# Tuning a helical minibinder against YtrA

The target is YtrA, an HTH-type transcriptional repressor from Planctomycetota: MPPSAGLFELHPSSGIPIYRQLIDQVRALIAGGRLVPGDMLPSVREVARAAEVNPMTVSKAYSRLEIEGVVERVRGQGMRILEPNTGGPLRERRQEFRDLAAPAIHRALQLGLTDQQIHKAVDQLLEEQAARHSND

The starting design is a 64-residue minibinder: MLTEEERDELEDALNEKFSEGMTRITRAIKRNAGGMTAAEVEREIERYEAGFERQFDAIMEALR

The two are predicted to dock like this:
Amino acid sequence: MPPSAGLFELHPSSGIPIYRQLIDQVRALIAGGRLVPGDMLPSVREVARAAEVNPMTVSKAYSRLEIEGVVERVRGQGMRILEPNTGGPLRERRQEFRDLAAPAIHRALQLGLTDQQIHKAVDQLLEEQAARHSND
Amino acid sequence: MLTEEERDELEDALNEKFSEGMTRITRAIKRNAGGMTAAEVEREIERYEAGFERQFDAIMEALR
């Protein structure tokens, strides 16, 4: 069944820009299995009207997801969720992750964290992500 | 005089073209970002996005 505009829970007063909330919620829904490869995102107009935001705010979020390889544009139809492994070779995805993580690792070492403490923190973050996929 | 349905169709078509343009410009900025920090790249992307939003709004206002 295709997703509807009511899929998102957007909070204009949260201090987080609406387009950022949309991006994060799409990623969370994919990670949780609520959006699967081949699904179409709700139309820009439907989401914008439900959230009472400018349609370009929604388009901004969708364009960012497209650039990140999360969705693909299907001309005249909207944005389709991509297979997880269609975003590029594993080596390139690993390199992107390393580039994002390196500053955090450098800062952790400056704070005096040991290798073991860093590993444990990463493990906890992964466990937190897995818990968000559960039906609790 | 346009019906509400006709206005919706025009809005959707305009949004699709502007969204395509945003994606193309964002990719170009990232491709040509040599020497720019991540924050500088993001600021440049946001500047173009704001410009697209202003033009979209102006067109939709003109169709009122």

The site on YtrA combines a nonpolar patch (V44, P55, M56), the polar S59, S63 and E66 leading to I67, and the positively charged R45, R49, K60, R64 and R73. The binder's first helix spans most of this surface, while its second meets the stretch from target N54 to R64. All structures here are computer models, and every effect on binding is predicted from them, not measured.

Each variant is made from the best design so far, called the reference, and its mutations are kept only if it does better.

## 1. F18Y/T23Y

With F18Y/T23Y applied, predicted binding is reduced. Binder position 18 still rests on target M56, but Y23 loses the hydrogen bonds that threonine makes with target S63, E66 and R73. That loss is the likelier cause, though the two mutations are not separated.

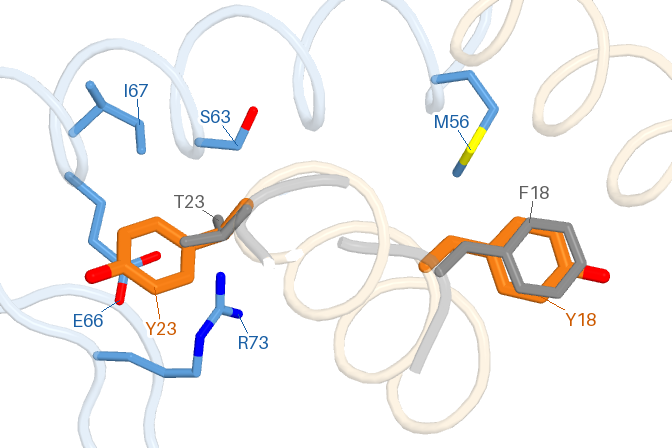
T23Y and F18Y, with old side chains in gray, new ones in orange, and target M56, S63, E66, I67 and R73 in blue. Here and below, any dashes link polar atoms that lie close in one sampled model; the text follows the consensus of the predictions, so the two can differ.

## 2. T26W

Swapped into the reference, T26W severely impairs modelled binding. The tryptophan keeps threonine's contact with target I67 and reaches R64 too, but binder M22 comes away from target M56 and S59. The bulky ring may lever the helix out of place.

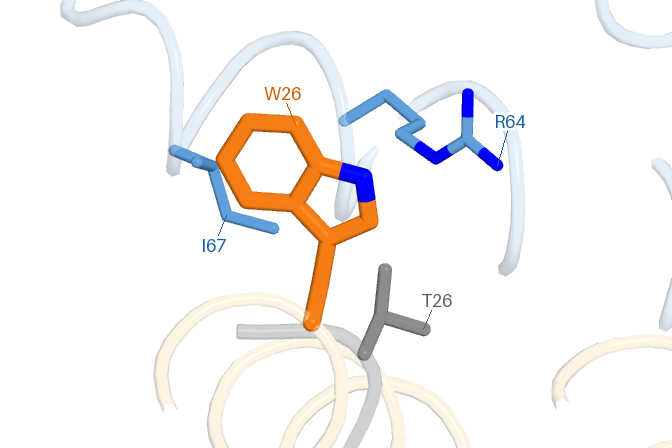
T26W beside target R64 and I67, with the old binder overlaid on the new pose.

## 3. E11F/N15R/E20Y/K30L

Carrying E11F/N15R/E20Y/K30L, the binder is expected to bind far less readily. It cannot be placed reliably on the target, so its new contacts are unknown. Adding an arginine and removing two acids, including E11 with its salt bridge to target R49, plausibly suits this positive surface poorly.

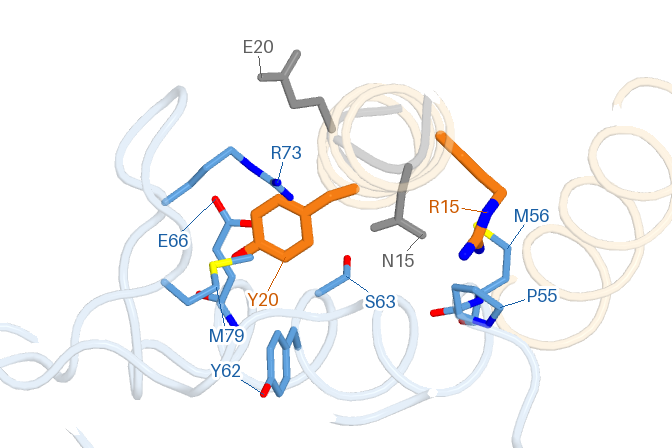
N15R and E20Y, overlaid on the earlier pose, near target P55, M56, S63 and R73.

## 4. D12G

With D12G, computed binding comes out weaker than for the reference. Binder D12 lies against target R45 and forms a salt bridge with it, whereas glycine makes no lasting contact. Binder E16 also loses its hydrogen bond to the target's G76 backbone, suggesting that the aspartate steadies the next helical turn.

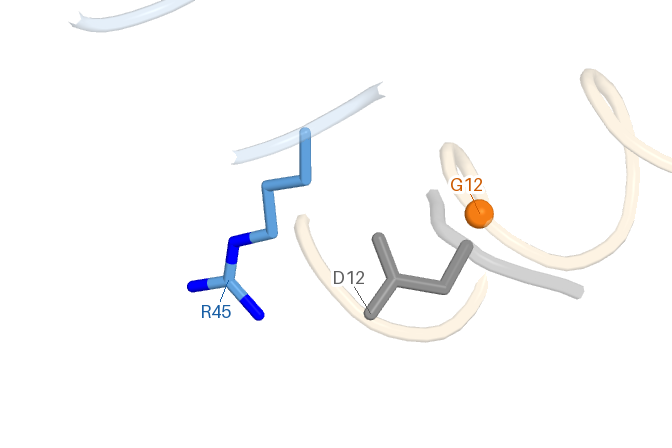
D12G next to target R45.

## 5. E53D

In terms of predicted binding, E53D is a step backward. Binder E53 touches target N54 and M56, but the shorter aspartate reaches only M56, and binder N15 loses its hydrogen bond to target S59. The charge is unchanged, so side-chain shape probably matters here.

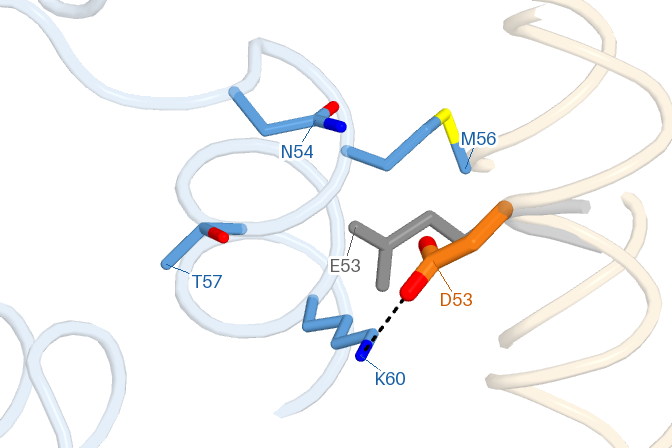
E53D among target N54, M56, T57 and K60.

## 6. F18Y/M22T/T26Y/K30E

Versus the reference, F18Y/M22T/T26Y/K30E is predicted to be a much weaker binder. In the reference, F18 and M22 cover target M56, while T26 and K30 meet target I67. The variant has no dependable modelled position, so contacts cannot say which mutation is responsible.

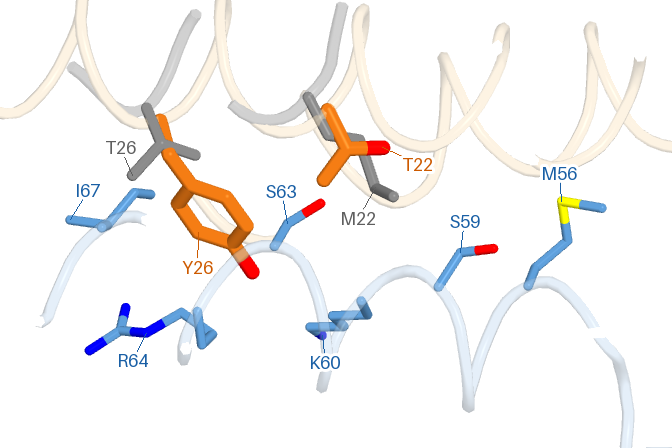
M22T and T26Y with target M56, S59, R64 and I67.

## 7. I45W

With I45W applied, expected binding is sharply reduced. Binder I45 only grazes target R64, and with tryptophan there the placement of the complex becomes uncertain. There may simply be no room for so large a ring.

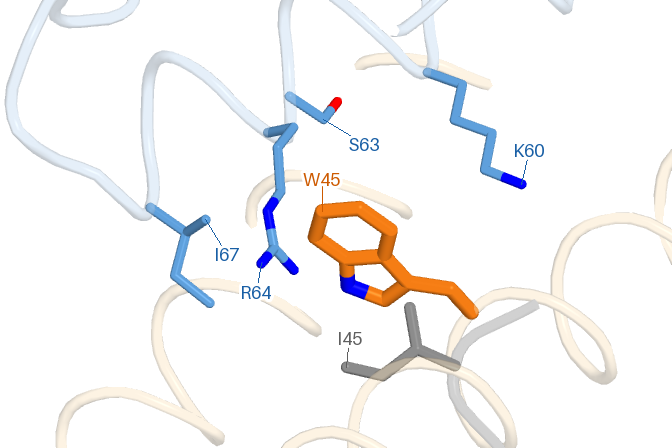
I45W near target K60, S63, R64 and I67.

## 8. N15L

Introduced into the reference, N15L boosts predicted binding. Leucine gives up asparagine's hydrogen bond to target S59, but stays against V44 and adds P55. A nonpolar side chain on this nonpolar patch seems worth more than the polar bond it replaces. N15L is carried forward.

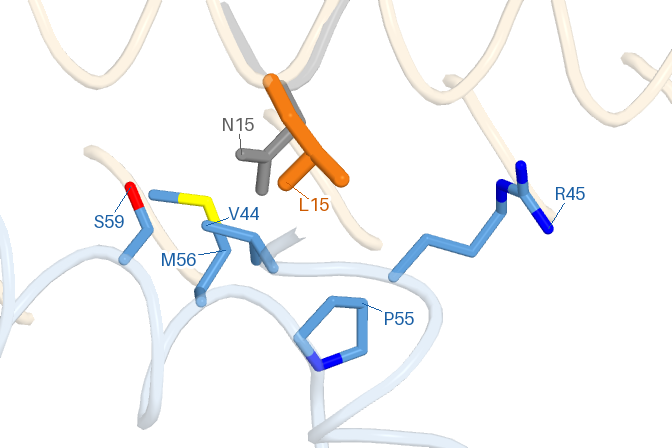
N15L with target V44, R45, P55, M56 and S59.

## 9. T23R

Carrying T23R, the binder is modelled to bind far less readily. Arginine gains a salt bridge to target E66, but loses threonine's hydrogen bonds and brings its positive charge close to target R73. As with tyrosine earlier, a large residue appears unable to replace a small, well-placed hydroxyl.

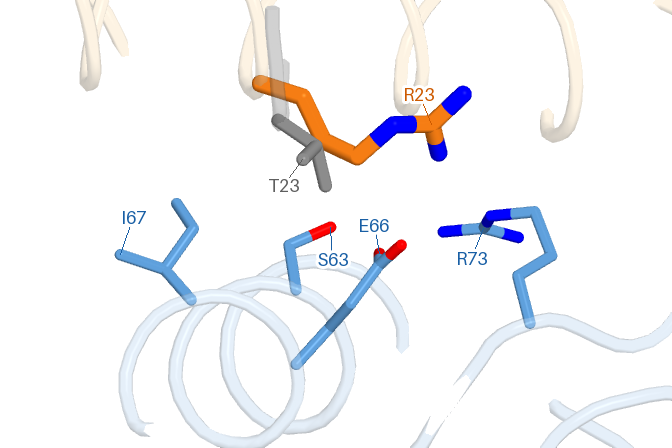
T23R among target S63, E66, I67 and R73.

## 10. L15M/E16D/E49K/E53W

With L15M/E16D/E49K/E53W, computed binding comes out much weaker, and no trustworthy arrangement of the complex emerges. One suspect is E49K, which puts a positive charge where glutamate pairs with target K60 and R64, but any of the four could contribute.

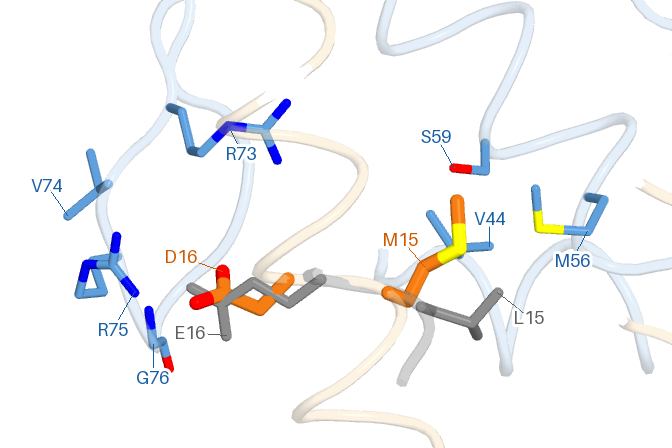
L15M and E16D, overlaid on the earlier pose, near target V44, M56, R75 and G76.

## 11. E16I

For predicted binding, E16I is a step back from the reference. Binder E16 hydrogen-bonds to the backbone of target G76. Isoleucine's side chain cannot do so and merely brushes target R73 and G76, apparently offering little in exchange.

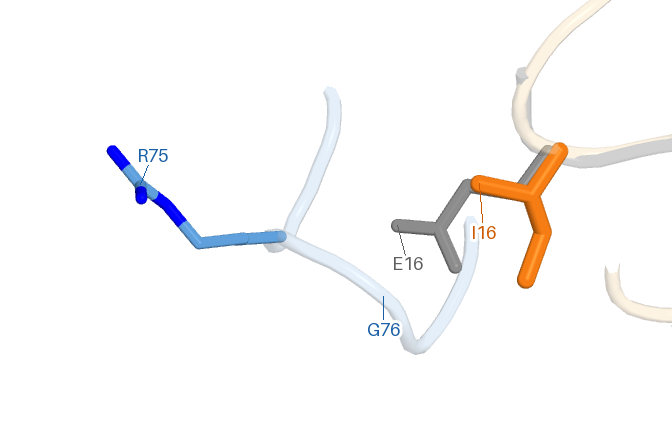
E16I beside target R75 and G76.

## 12. D12P

Against the reference, D12P is expected to be by far the weaker binder. Proline still touches target R45 but loses the salt bridge. Binder E11 picks one up with that arginine, while binder D8 loses its own to target R49. Proline lacks a backbone NH and probably distorts this acidic stretch of helix.

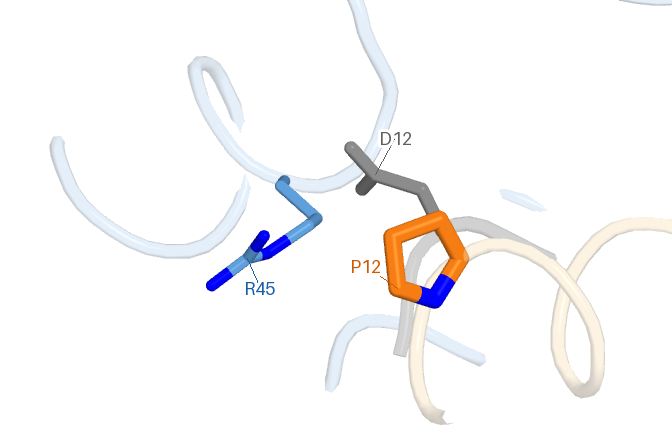
D12P next to target R45.

## 13. D8W/E42Y

With D8W/E42Y applied, modelled binding is greatly reduced. The rings lie against target R45 and R64, respectively, but the salt bridges from binder D8 to target R45 and R49, and from binder E42 to target R64, disappear. Binder E11 loses its bridge as well. Aromatic contact seems a poor substitute for opposite charge at these arginines.

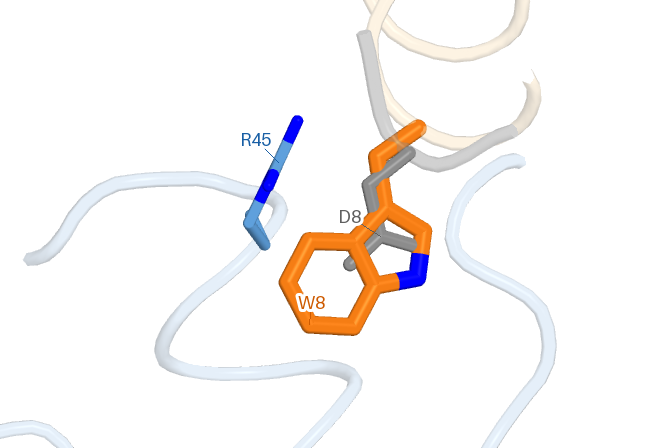
D8W beside target R45, with the old binder overlaid on the new pose.

## 14. M22Q/E49D

Swapped into the reference, M22Q/E49D strengthens predicted binding. Q22 gives up methionine's contact with target M56 but hydrogen-bonds to target S59, the former partner of binder N15. D49 keeps the salt bridge to target R64 and loses the one to K60. The new hydrogen bond may explain the gain, though neither mutation is tested alone. Both join the reference.

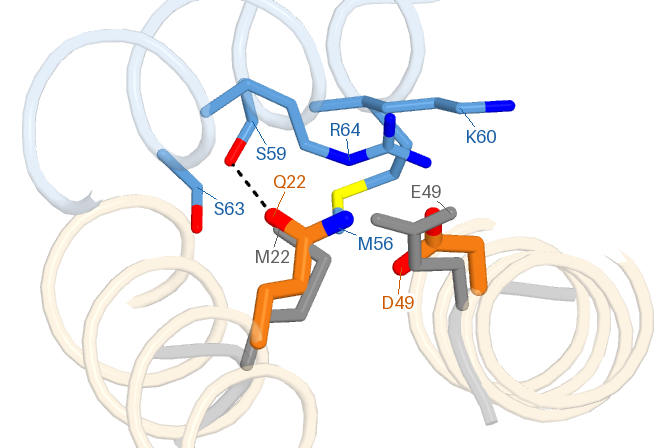
M22Q and E49D with target M56, S59, K60, S63 and R64.

## 15. E20K/K30L

Carrying E20K/K30L, the binder is predicted to bind about as before. Position 20 leans on target R73 with either charge, and position 30 only skims target I67 with either side chain. Neither seems decisive, and the reference stays as it is.

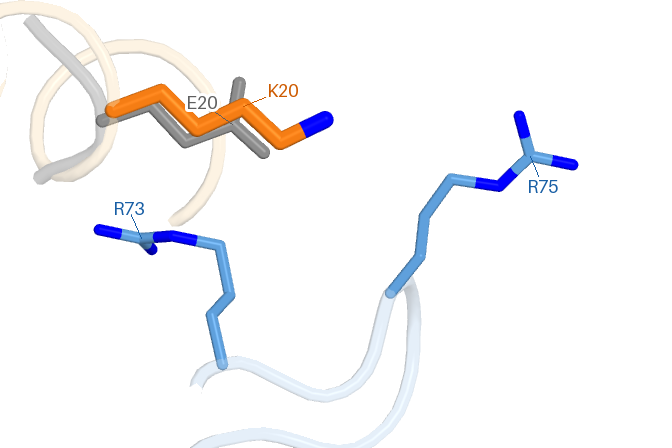
E20K near target R73 and R75, with the old binder overlaid on the new pose.

## 16. D49K

With D49K, computed binding comes out far weaker. The lysine still lies against target K60, but the salt bridge to R64 is gone, and binder Q22 and T23 each lose some contact. Repulsion from these two positive target residues is a likely reason.

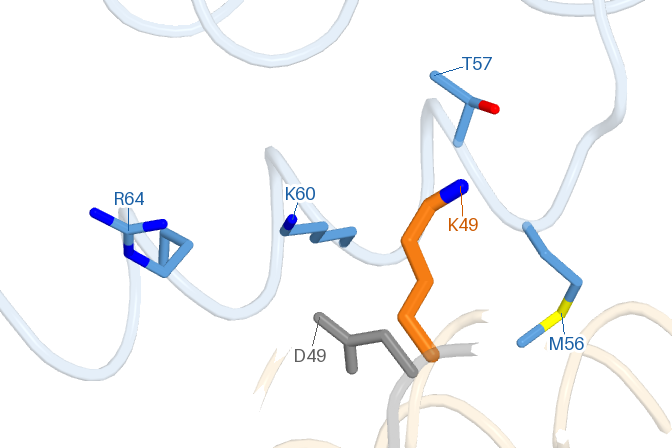
D49K among target M56, T57, K60 and R64.

## 17. L15N/Q22M/E53D/F56W

In terms of expected binding, L15N/Q22M/E53D/F56W is a setback. N15 regains its hydrogen bond to target S59 but leaves R45 and P55, M22 trades a hydrogen bond for packing, and D53 hardly reaches target M56. Undoing N15L and repeating E53D could account for the decline. Binder W56 keeps phenylalanine's partners, target P55 and M56, and its own effect is unclear.

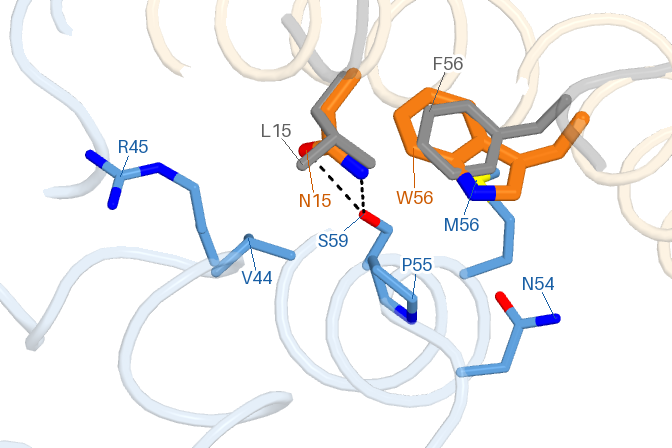
L15N and F56W with target V44, P55, M56 and S59.

## 18. L15E/K17I/F56A/D57G

Versus the reference, L15E/K17I/F56A/D57G is predicted to be a far weaker binder, with no reliable docked structure. It removes the L15 and F56 side chains that cover the target's nonpolar patch, along with binder D57, which hydrogen-bonds to target N54. These losses presumably outweigh any relief from removing binder K17's charge near target R75.

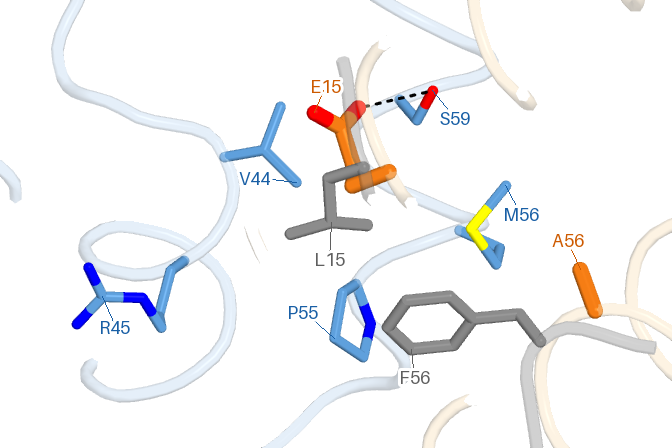
L15E and F56A with target V44, R45, P55, M56 and S59.

## 19. F18M/D49L/F52L/E53T

With F18M/D49L/F52L/E53T applied, predicted binding is enhanced. M18 and T53 stay against target M56, though T53 lets go of target N54, and position 52 remains marginal. L49 rests on target K60 without the old salt bridge to R64. Meanwhile, binder Q22 gains hydrogen bonds to the backbone of target M56 and K60. Smaller side chains at 18, 52 and 53 may let it settle closer, but no single mutation can take the credit. All four are kept.

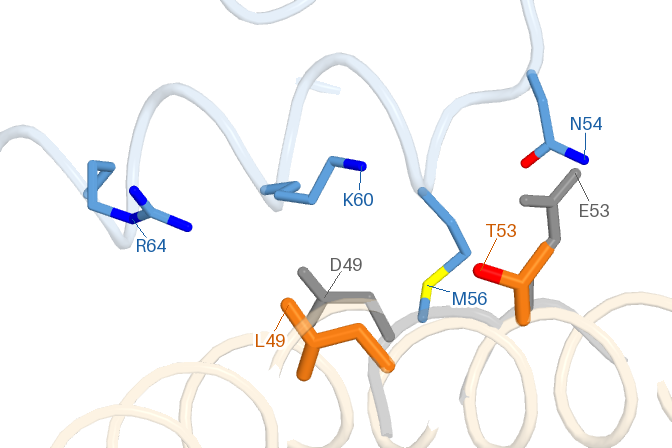
E53T and D49L with target N54, M56, K60 and R64.

## What YtrA wants from a binder

The best design carries N15L/F18M/M22Q/E49L/F52L/E53T. Its interface is modelled with confidence, and it is predicted to bind far better than the start.

Its sequence is: MLTEEERDELEDALLEKMSEGQTRITRAIKRNAGGMTAAEVEREIERYLAGLTRQFDAIMEALR

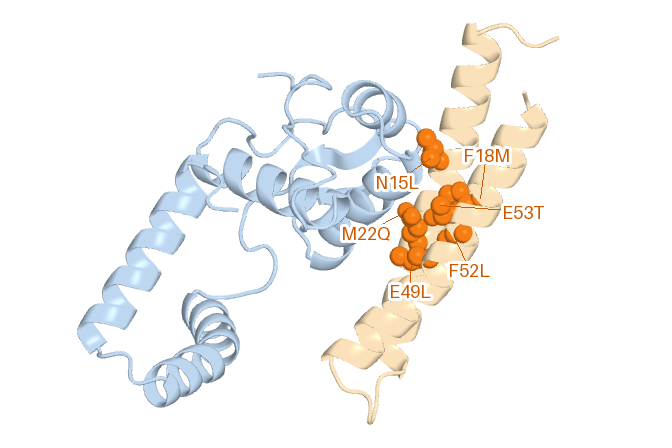
The whole final complex, with the target in pale blue, the binder in pale orange and side chains that differ from the start as orange spheres.

The predictions favor acids facing the target's outer arginines: binder D8, E11 and D12 at target R45 and R49, and binder E42 at target R64. Over the target's V44, P55 and M56, they favor nonpolar side chains, most clearly binder L15, accompanied by M18 and F56.

Polar contacts appear to depend on precise fit. A small threonine at binder position 23 links target S63, E66 and R73, and glutamate at 16 reaches the target's G76 backbone. Glutamine at 22 bonds to target S59 and the nearby backbone, although its support comes only from combined mutations. Binder position 49 accommodates an acid or, in the final combination, leucine.

The predictions argue against positive charge at binder positions 23 and 49, tryptophan at 26 or 45, glycine or proline at 12, and aspartate at 53. A new contact from a larger side chain tends not to pay when it costs existing hydrogen bonds, salt bridges or neighboring packing.